# A minibinder against a DUF1540 domain-containing protein

The starting design was an 81-residue minibinder that laid several strands against a DUF1540 domain-containing protein from Eubacteriales. All structures and binding effects described here were computed, and only experiments could confirm them.

Target sequence: MSKINCSAITCSYNINGNCHSGAIKVDGAKPNNLKDVHCTSFISVHKNLKSDIQSECEHIVCNAIDCIHNKNSECSCYNIFVSGNDAKNFKQTNCCSFISK

Starting design: GKKVVVEIDRKNKKVRVFLDGRVVEVKYLEDKEVVLGNYDVDVYASEKFVFVYARSLSDIDVVLIIYVKGPSPKRVEGEIN

Aromatic side chains lined the binder's strands. Its Phe49 rested on target His59, Val61 and Glu74, its Phe51 on target Ala23, Ile24, Lys25 and Val61, and its Tyr67 on target Gly22, Ala23 and His59. Binder Tyr44 lay against target Val61 and Ser73, hydrogen bonding to the target's Glu74 and Asn72 backbone.

Charged residues also met across the interface. Binder Asp31 and Asp42 formed salt bridges with target Lys25, binder Asp61 with target Lys47, and binder Lys69 with target Glu58. Binder Glu33 sat near the like charge of target Asp27.

## The aromatic side chains around target His59

Step 1 changed the binder by Phe49Ile, and computed binding went down relative to the starting design, which was the current lead. The phenylalanine had reached from its strand across target His59, Val61 and Glu74, whereas the variant could not be placed reliably on the target. Isoleucine is hydrophobic too, but its shorter, branched shape probably could not cover the same surface.

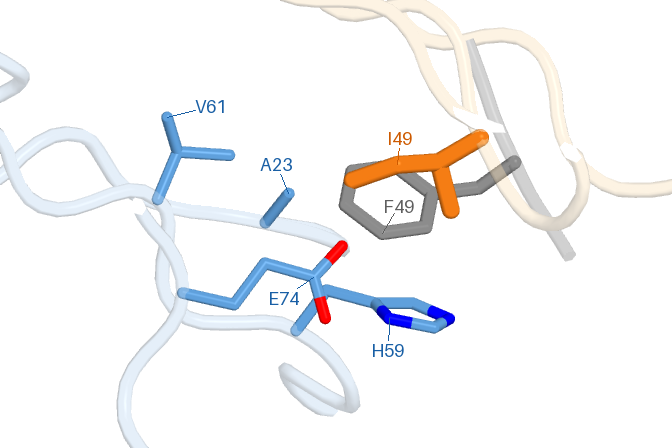
Binder change Phe49Ile, with the old side chain in gray, the new one in orange, and target Ala23, His59, Val61 and Glu74 in blue. In every panel, a dashed line is a polar contact in that particular model; only those that persist from model to model count as bonds in the text.

Step 2 tried Phe49Asn, and predicted affinity decreased. No dependable binding arrangement emerged. An amide could in principle hydrogen bond with target His59 or Glu74, but a small polar group was likely a poor replacement for a ring lying against target Val61.

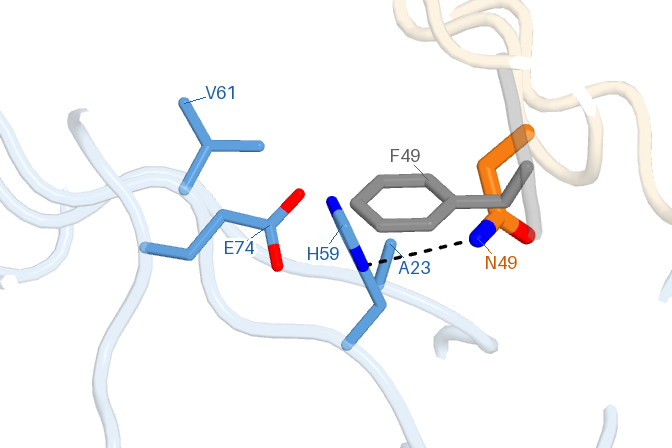
Binder change Phe49Asn beside target Ala23, His59, Val61 and Glu74.

Step 3 combined Phe49Met + Asp61Pro + Tyr67Phe and was predicted to destabilize the complex. The binder gave up the ring at position 49, the loop charge that paired with target Lys47, and the hydroxyl of its Tyr67. The variant's position on the target was uncertain, and the loss could not be assigned to any single change.

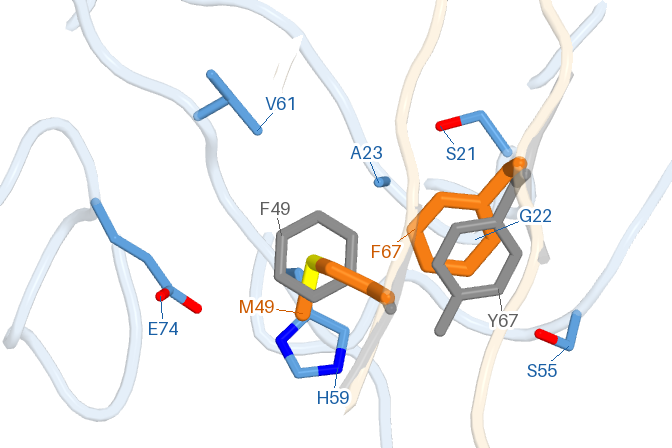
Binder changes Tyr67Phe and Phe49Met, with the variant laid onto the earlier design's pose, near target Gly22, Ala23, His59, Val61 and Glu74.

With Tyr67Thr in step 4, computed binding went down. The tyrosine had covered target Gly22, Ala23 and His59, and its replacement left no trustworthy model of the complex. Threonine suits a strand, but it was probably too short to reach a surface formed partly by glycine and alanine, which offer little side chain in return.

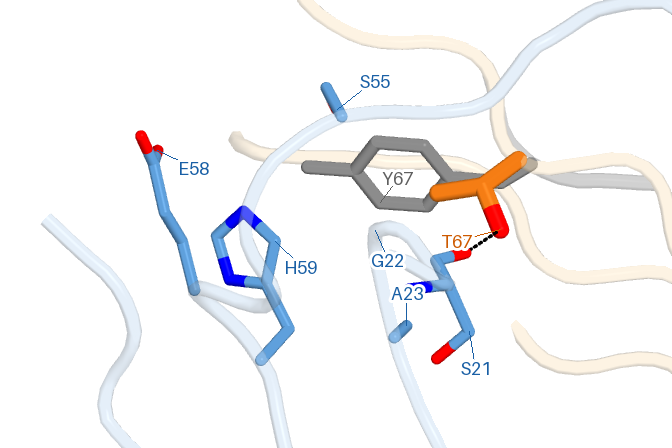
Binder change Tyr67Thr among target Ser21, Gly22, Ala23, Ser55, Glu58 and His59.

## The binder loop and strands around target Val61

Step 5 introduced Asp31Tyr, and predicted affinity stayed about the same. This binder loop residue traded its salt bridge with target Lys25 for packing against target Val61, Asn63 and Ser73. Elsewhere, binder Glu33 was no longer close to the like charge of target Asp27, and binder Val62 lost contact with target Ser41. Gains and losses may have cancelled, and the starting design remained the current lead.

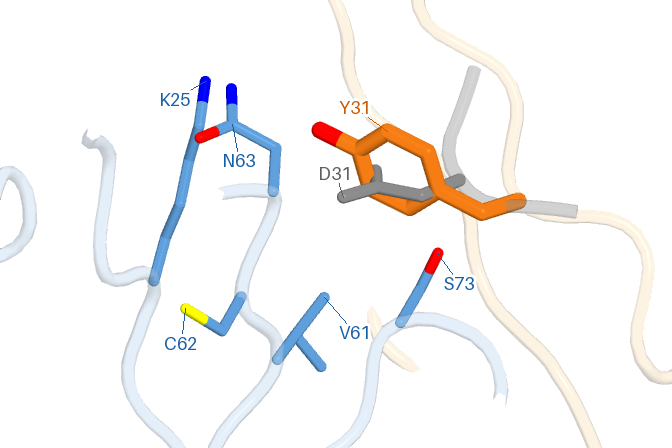
Binder change Asp31Tyr with target Lys25, Val61, Cys62, Asn63 and Ser73.

In step 6, Asp42Trp + Tyr44Ile + Phe49Val decreased predicted affinity. These strand changes removed an acidic partner of target Lys25, the tyrosine that hydrogen bonded to target Asn72 and Glu74, and aromatic cover over target Val61. Any of these could have mattered, and the modelled complex was too uncertain to show what the new side chains did.

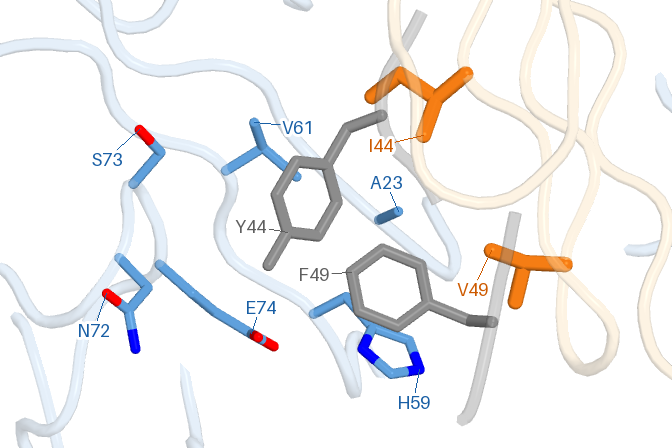
Binder changes Tyr44Ile and Phe49Val near target Ala23, His59, Val61, Asn72, Ser73 and Glu74.

Step 7, Phe49Leu, was predicted to destabilize the complex. Leucine is often a mild substitute for phenylalanine, yet this variant also lacked a well-defined placement. Together with the isoleucine and asparagine results, this suggested that the patch of target His59, Val61 and Glu74 favored a broad, flat ring, and that hydrophobicity alone was not enough.

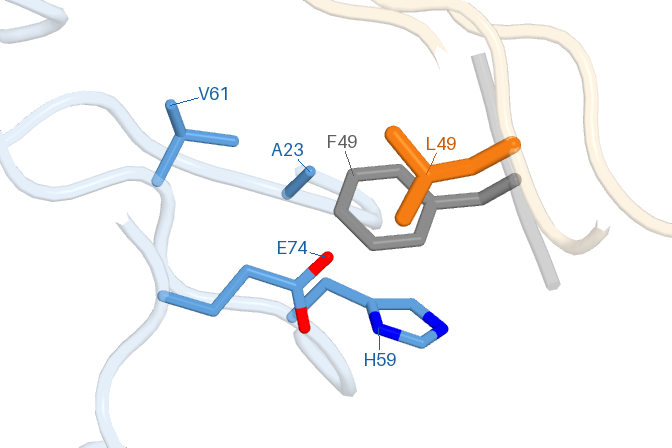
Binder change Phe49Leu beside target Ala23, His59, Val61 and Glu74.

Step 8 introduced Asp31Leu, and computed binding went up. The loop residue lost its salt bridge but settled against target Lys25, Val61, Asn63 and Ser73. Nearby, binder Glu33 gained a salt bridge with target Lys25, along with packing and a hydrogen bond at target Asn63. Leucine apparently added nonpolar contact while its neighbor took over the charge pairing, a handover not seen with tyrosine. This variant became the current lead, and binder Leu31 was carried forward.

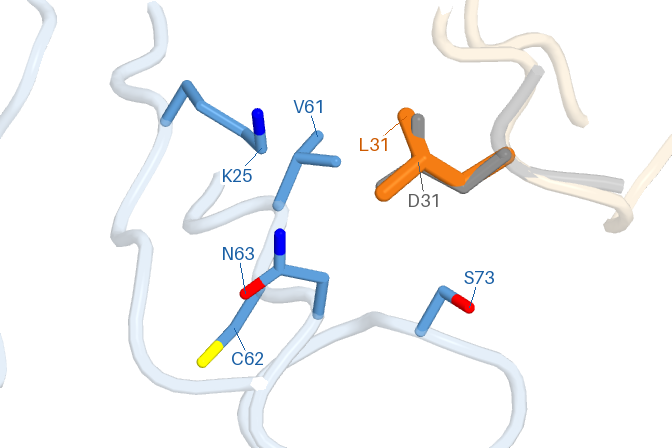
Binder change Asp31Leu with target Lys25, Val61, Cys62, Asn63 and Ser73.

After Leu31Gly in step 9, predicted affinity decreased sharply. Glycine had no side chain to offer target Lys25, Val61, Asn63 or Ser73, and the binder could no longer be positioned with confidence. Lost packing and a more flexible loop were both plausible causes.

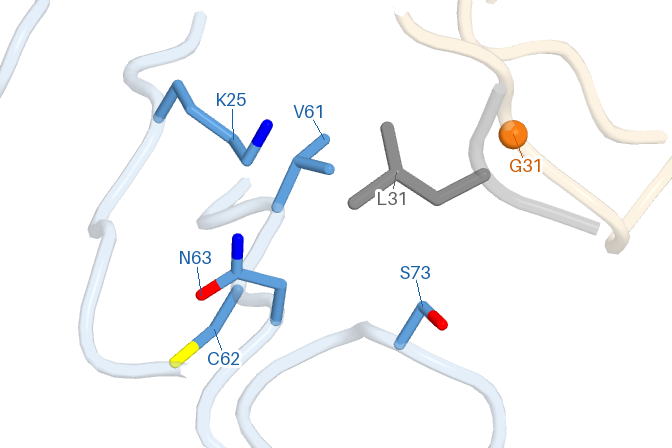
Binder change Leu31Gly near target Lys25, Val61, Cys62, Asn63 and Ser73.

## The binder loop and strand from position 60 to 67

Step 10 made Tyr67Phe alone on the current lead, and computed binding went down. The new ring still lay on target Gly22, Ala23 and His59, but it missed target Ile53, which the tyrosine reached in this lead. The hydrogen bond from binder Tyr44 to target Glu74 also disappeared. The hydroxyl at binder position 67 had no identified hydrogen bond to the target, so it may have helped through extra reach or by positioning the ring.

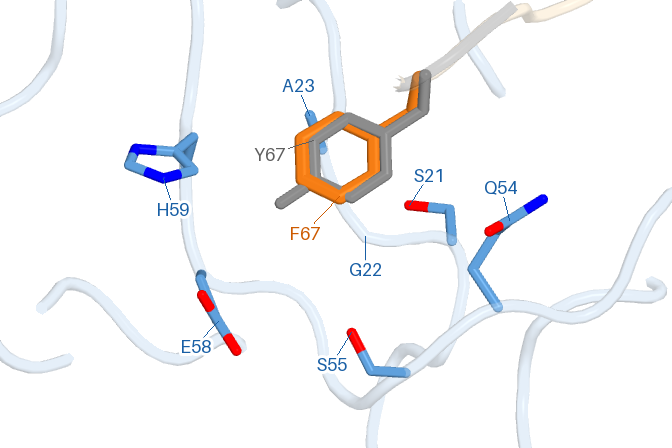
Binder change Tyr67Phe among target Ser21, Gly22, Ala23, Gln54, Ser55, Glu58 and His59.

Step 11 combined Ile60Trp + Asp61Gln + Val63Asn, which decreased predicted affinity. Binder Ile60 had touched target Asn89 and Phe90, while the bulkier tryptophan kept only the phenylalanine. Binder Gln61 stayed against target Lys47 but, being neutral, could not form the salt bridge. Binder position 63 only grazed the target: valine brushed target Leu49, and asparagine brushed target Lys47 and Leu49. The lost charge pair was a plausible cause, although it was not isolated.

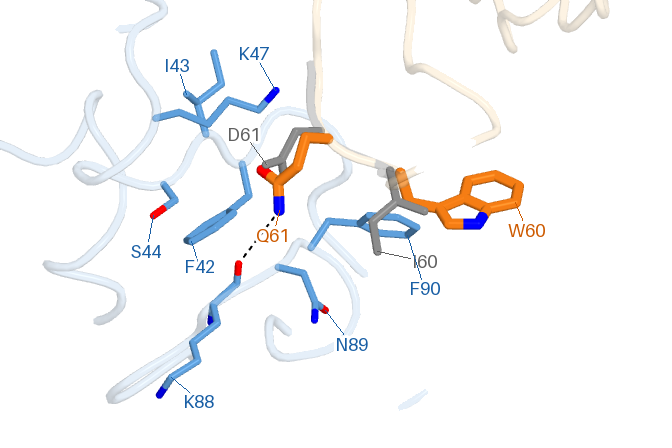
Binder changes Asp61Gln and Ile60Trp near target Phe42, Ile43, Lys47, Asn89 and Phe90.

In step 12, Phe49Ala + Ile65Phe + Tyr67Phe was predicted to destabilize the complex severely. Alanine removed the ring over target His59, Val61 and Glu74, and a larger side chain replaced the isoleucine that had met target Tyr13 and Ile53. No reliable bound structure resulted. Losing the binder's Phe49 ring or Tyr67 hydroxyl had each been unfavorable before, so the effects may have accumulated, but the part played by Ile65Phe remained unknown.

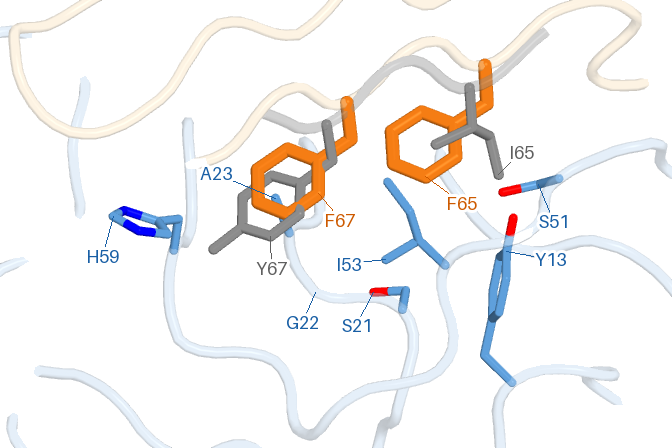
Binder changes Tyr67Phe and Ile65Phe with target Tyr13, Gly22, Ala23, Ile53 and His59.

Step 13, Val62Thr, left computed binding essentially unchanged. The binder's loop valine had leaned on target Ser41, whereas the similarly shaped but more polar threonine made no persistent contact with the target. That packing therefore seemed to contribute little. The current lead kept Val62.

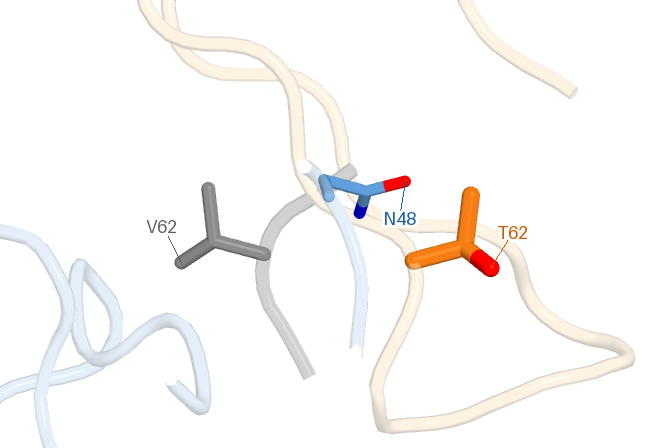
Binder change Val62Thr, with the old binder laid onto the new pose and target Asn48 drawn.

## The surface around target Lys25 and Ser41

Step 14 combined Phe51Leu + Tyr53Glu + Ile60Glu, and predicted affinity increased. Binder Leu51 touched target Ala23, Ile24 and Val61, where the phenylalanine had touched target Ile24, Lys25 and Val61. On the same strand, binder position 53 exchanged a hydrogen bond to the backbone of target Ala23 for hydrogen bonds to target Thr40 and Ser41, polar residues well suited to a carboxylate, and it still packed against that serine.

In the binder loop, Glu60 gave up packing on target Asn89 and Phe90 for a salt bridge with target Lys91, and binder Val62 gained contact with target Ile43. The new polar pairings offered a likely explanation, but this step alone could not separate the changes. All three were carried into the current lead.

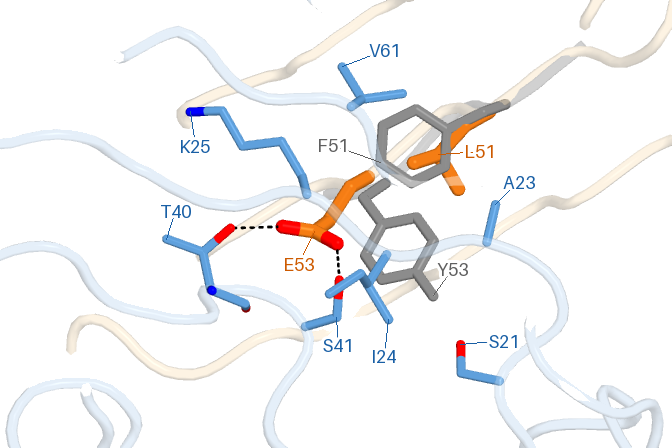
Binder changes Phe51Leu and Tyr53Glu near target Ala23, Ile24, Lys25, Thr40, Ser41 and Val61.

With Leu51Phe in step 15, computed binding went up. The restored ring kept contact with target Ala23, Ile24 and Val61 and also reached target Lys25, whose long hydrocarbon stem can lie against an aromatic face. This apparently outweighed the loss of binder Tyr44's hydrogen bond to target Glu74 and of binder Phe49's contact with target Ala23. The result also placed the gain in step 14 with Tyr53Glu + Ile60Glu, though their separate shares were unresolved. This variant became the current lead.

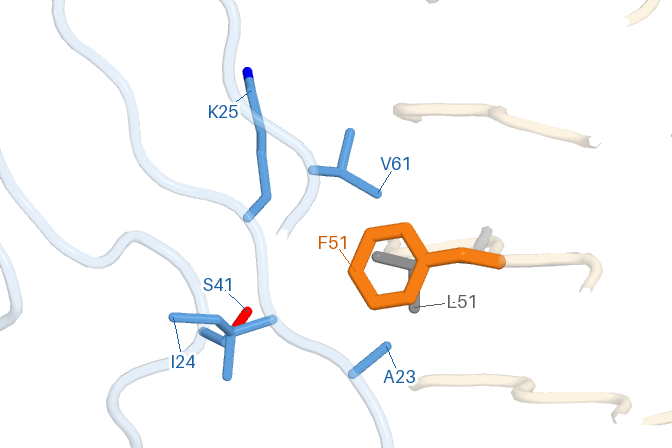
Binder change Leu51Phe beside target Ala23, Ile24, Lys25, Ser41 and Val61.

Step 16, Leu31Glu, was predicted to destabilize the complex. In the current lead, the leucine rested on target Val61, Asn63 and Ser73. Glutamate kept the valine contact and formed a salt bridge with target Lys25, but binder Glu33 lost both its own bridge to that lysine and its hydrogen bond to target Asn63. As with the original aspartate, an acid at binder position 31 seemed to compete with its neighbor while covering less of the target. Binder Leu31 was retained.

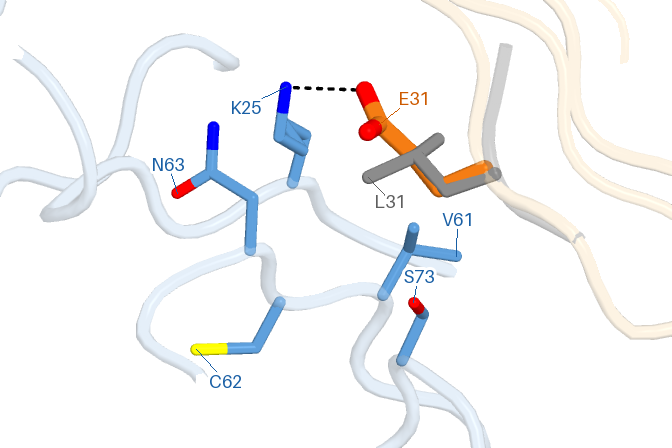
Binder change Leu31Glu with target Lys25, Val61, Cys62, Asn63 and Ser73.

## The interface as a whole

The best design was the variant from step 15. It differed from the start by Asp31Leu + Tyr53Glu + Ile60Glu, with far higher predicted affinity and a confidently modelled interface.

Final design: GKKVVVEIDRKNKKVRVFLDGRVVEVKYLELKEVVLGNYDVDVYASEKFVFVEARSLSDEDVVLIIYVKGPSPKRVEGEIN

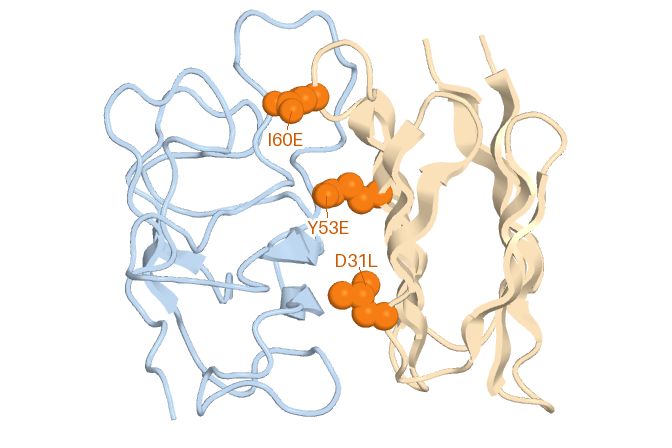
The whole final complex, with the target in pale blue, the binder in pale orange, and the side chains that differ from the start as orange spheres.

The predictions favored an aromatic binder face over target Gly22 to Lys25, His59 and Val61. Binder Phe49 outperformed isoleucine, leucine and asparagine, Phe51 outperformed leucine, and Tyr67 outperformed threonine and phenylalanine. Binder Tyr44 and Ile65 added to this face, although neither was changed alone. At binder position 31, the preference was for a medium-sized nonpolar side chain, leucine, leaving binder Glu33 and Asp42 to pair with target Lys25.

Beyond that face, the predictions favored acids matched to polar or positive partners: binder Glu53 at target Thr40 and Ser41 together with binder Glu60 at target Lys91, and probably binder Asp61 at target Lys47. Binder position 62 tolerated either valine or threonine. The changes to avoid in the binder, by these predictions, were shrinking the aromatic side chains at positions 49, 51 and 67, removing the Tyr67 hydroxyl, and placing glycine or an acid at position 31.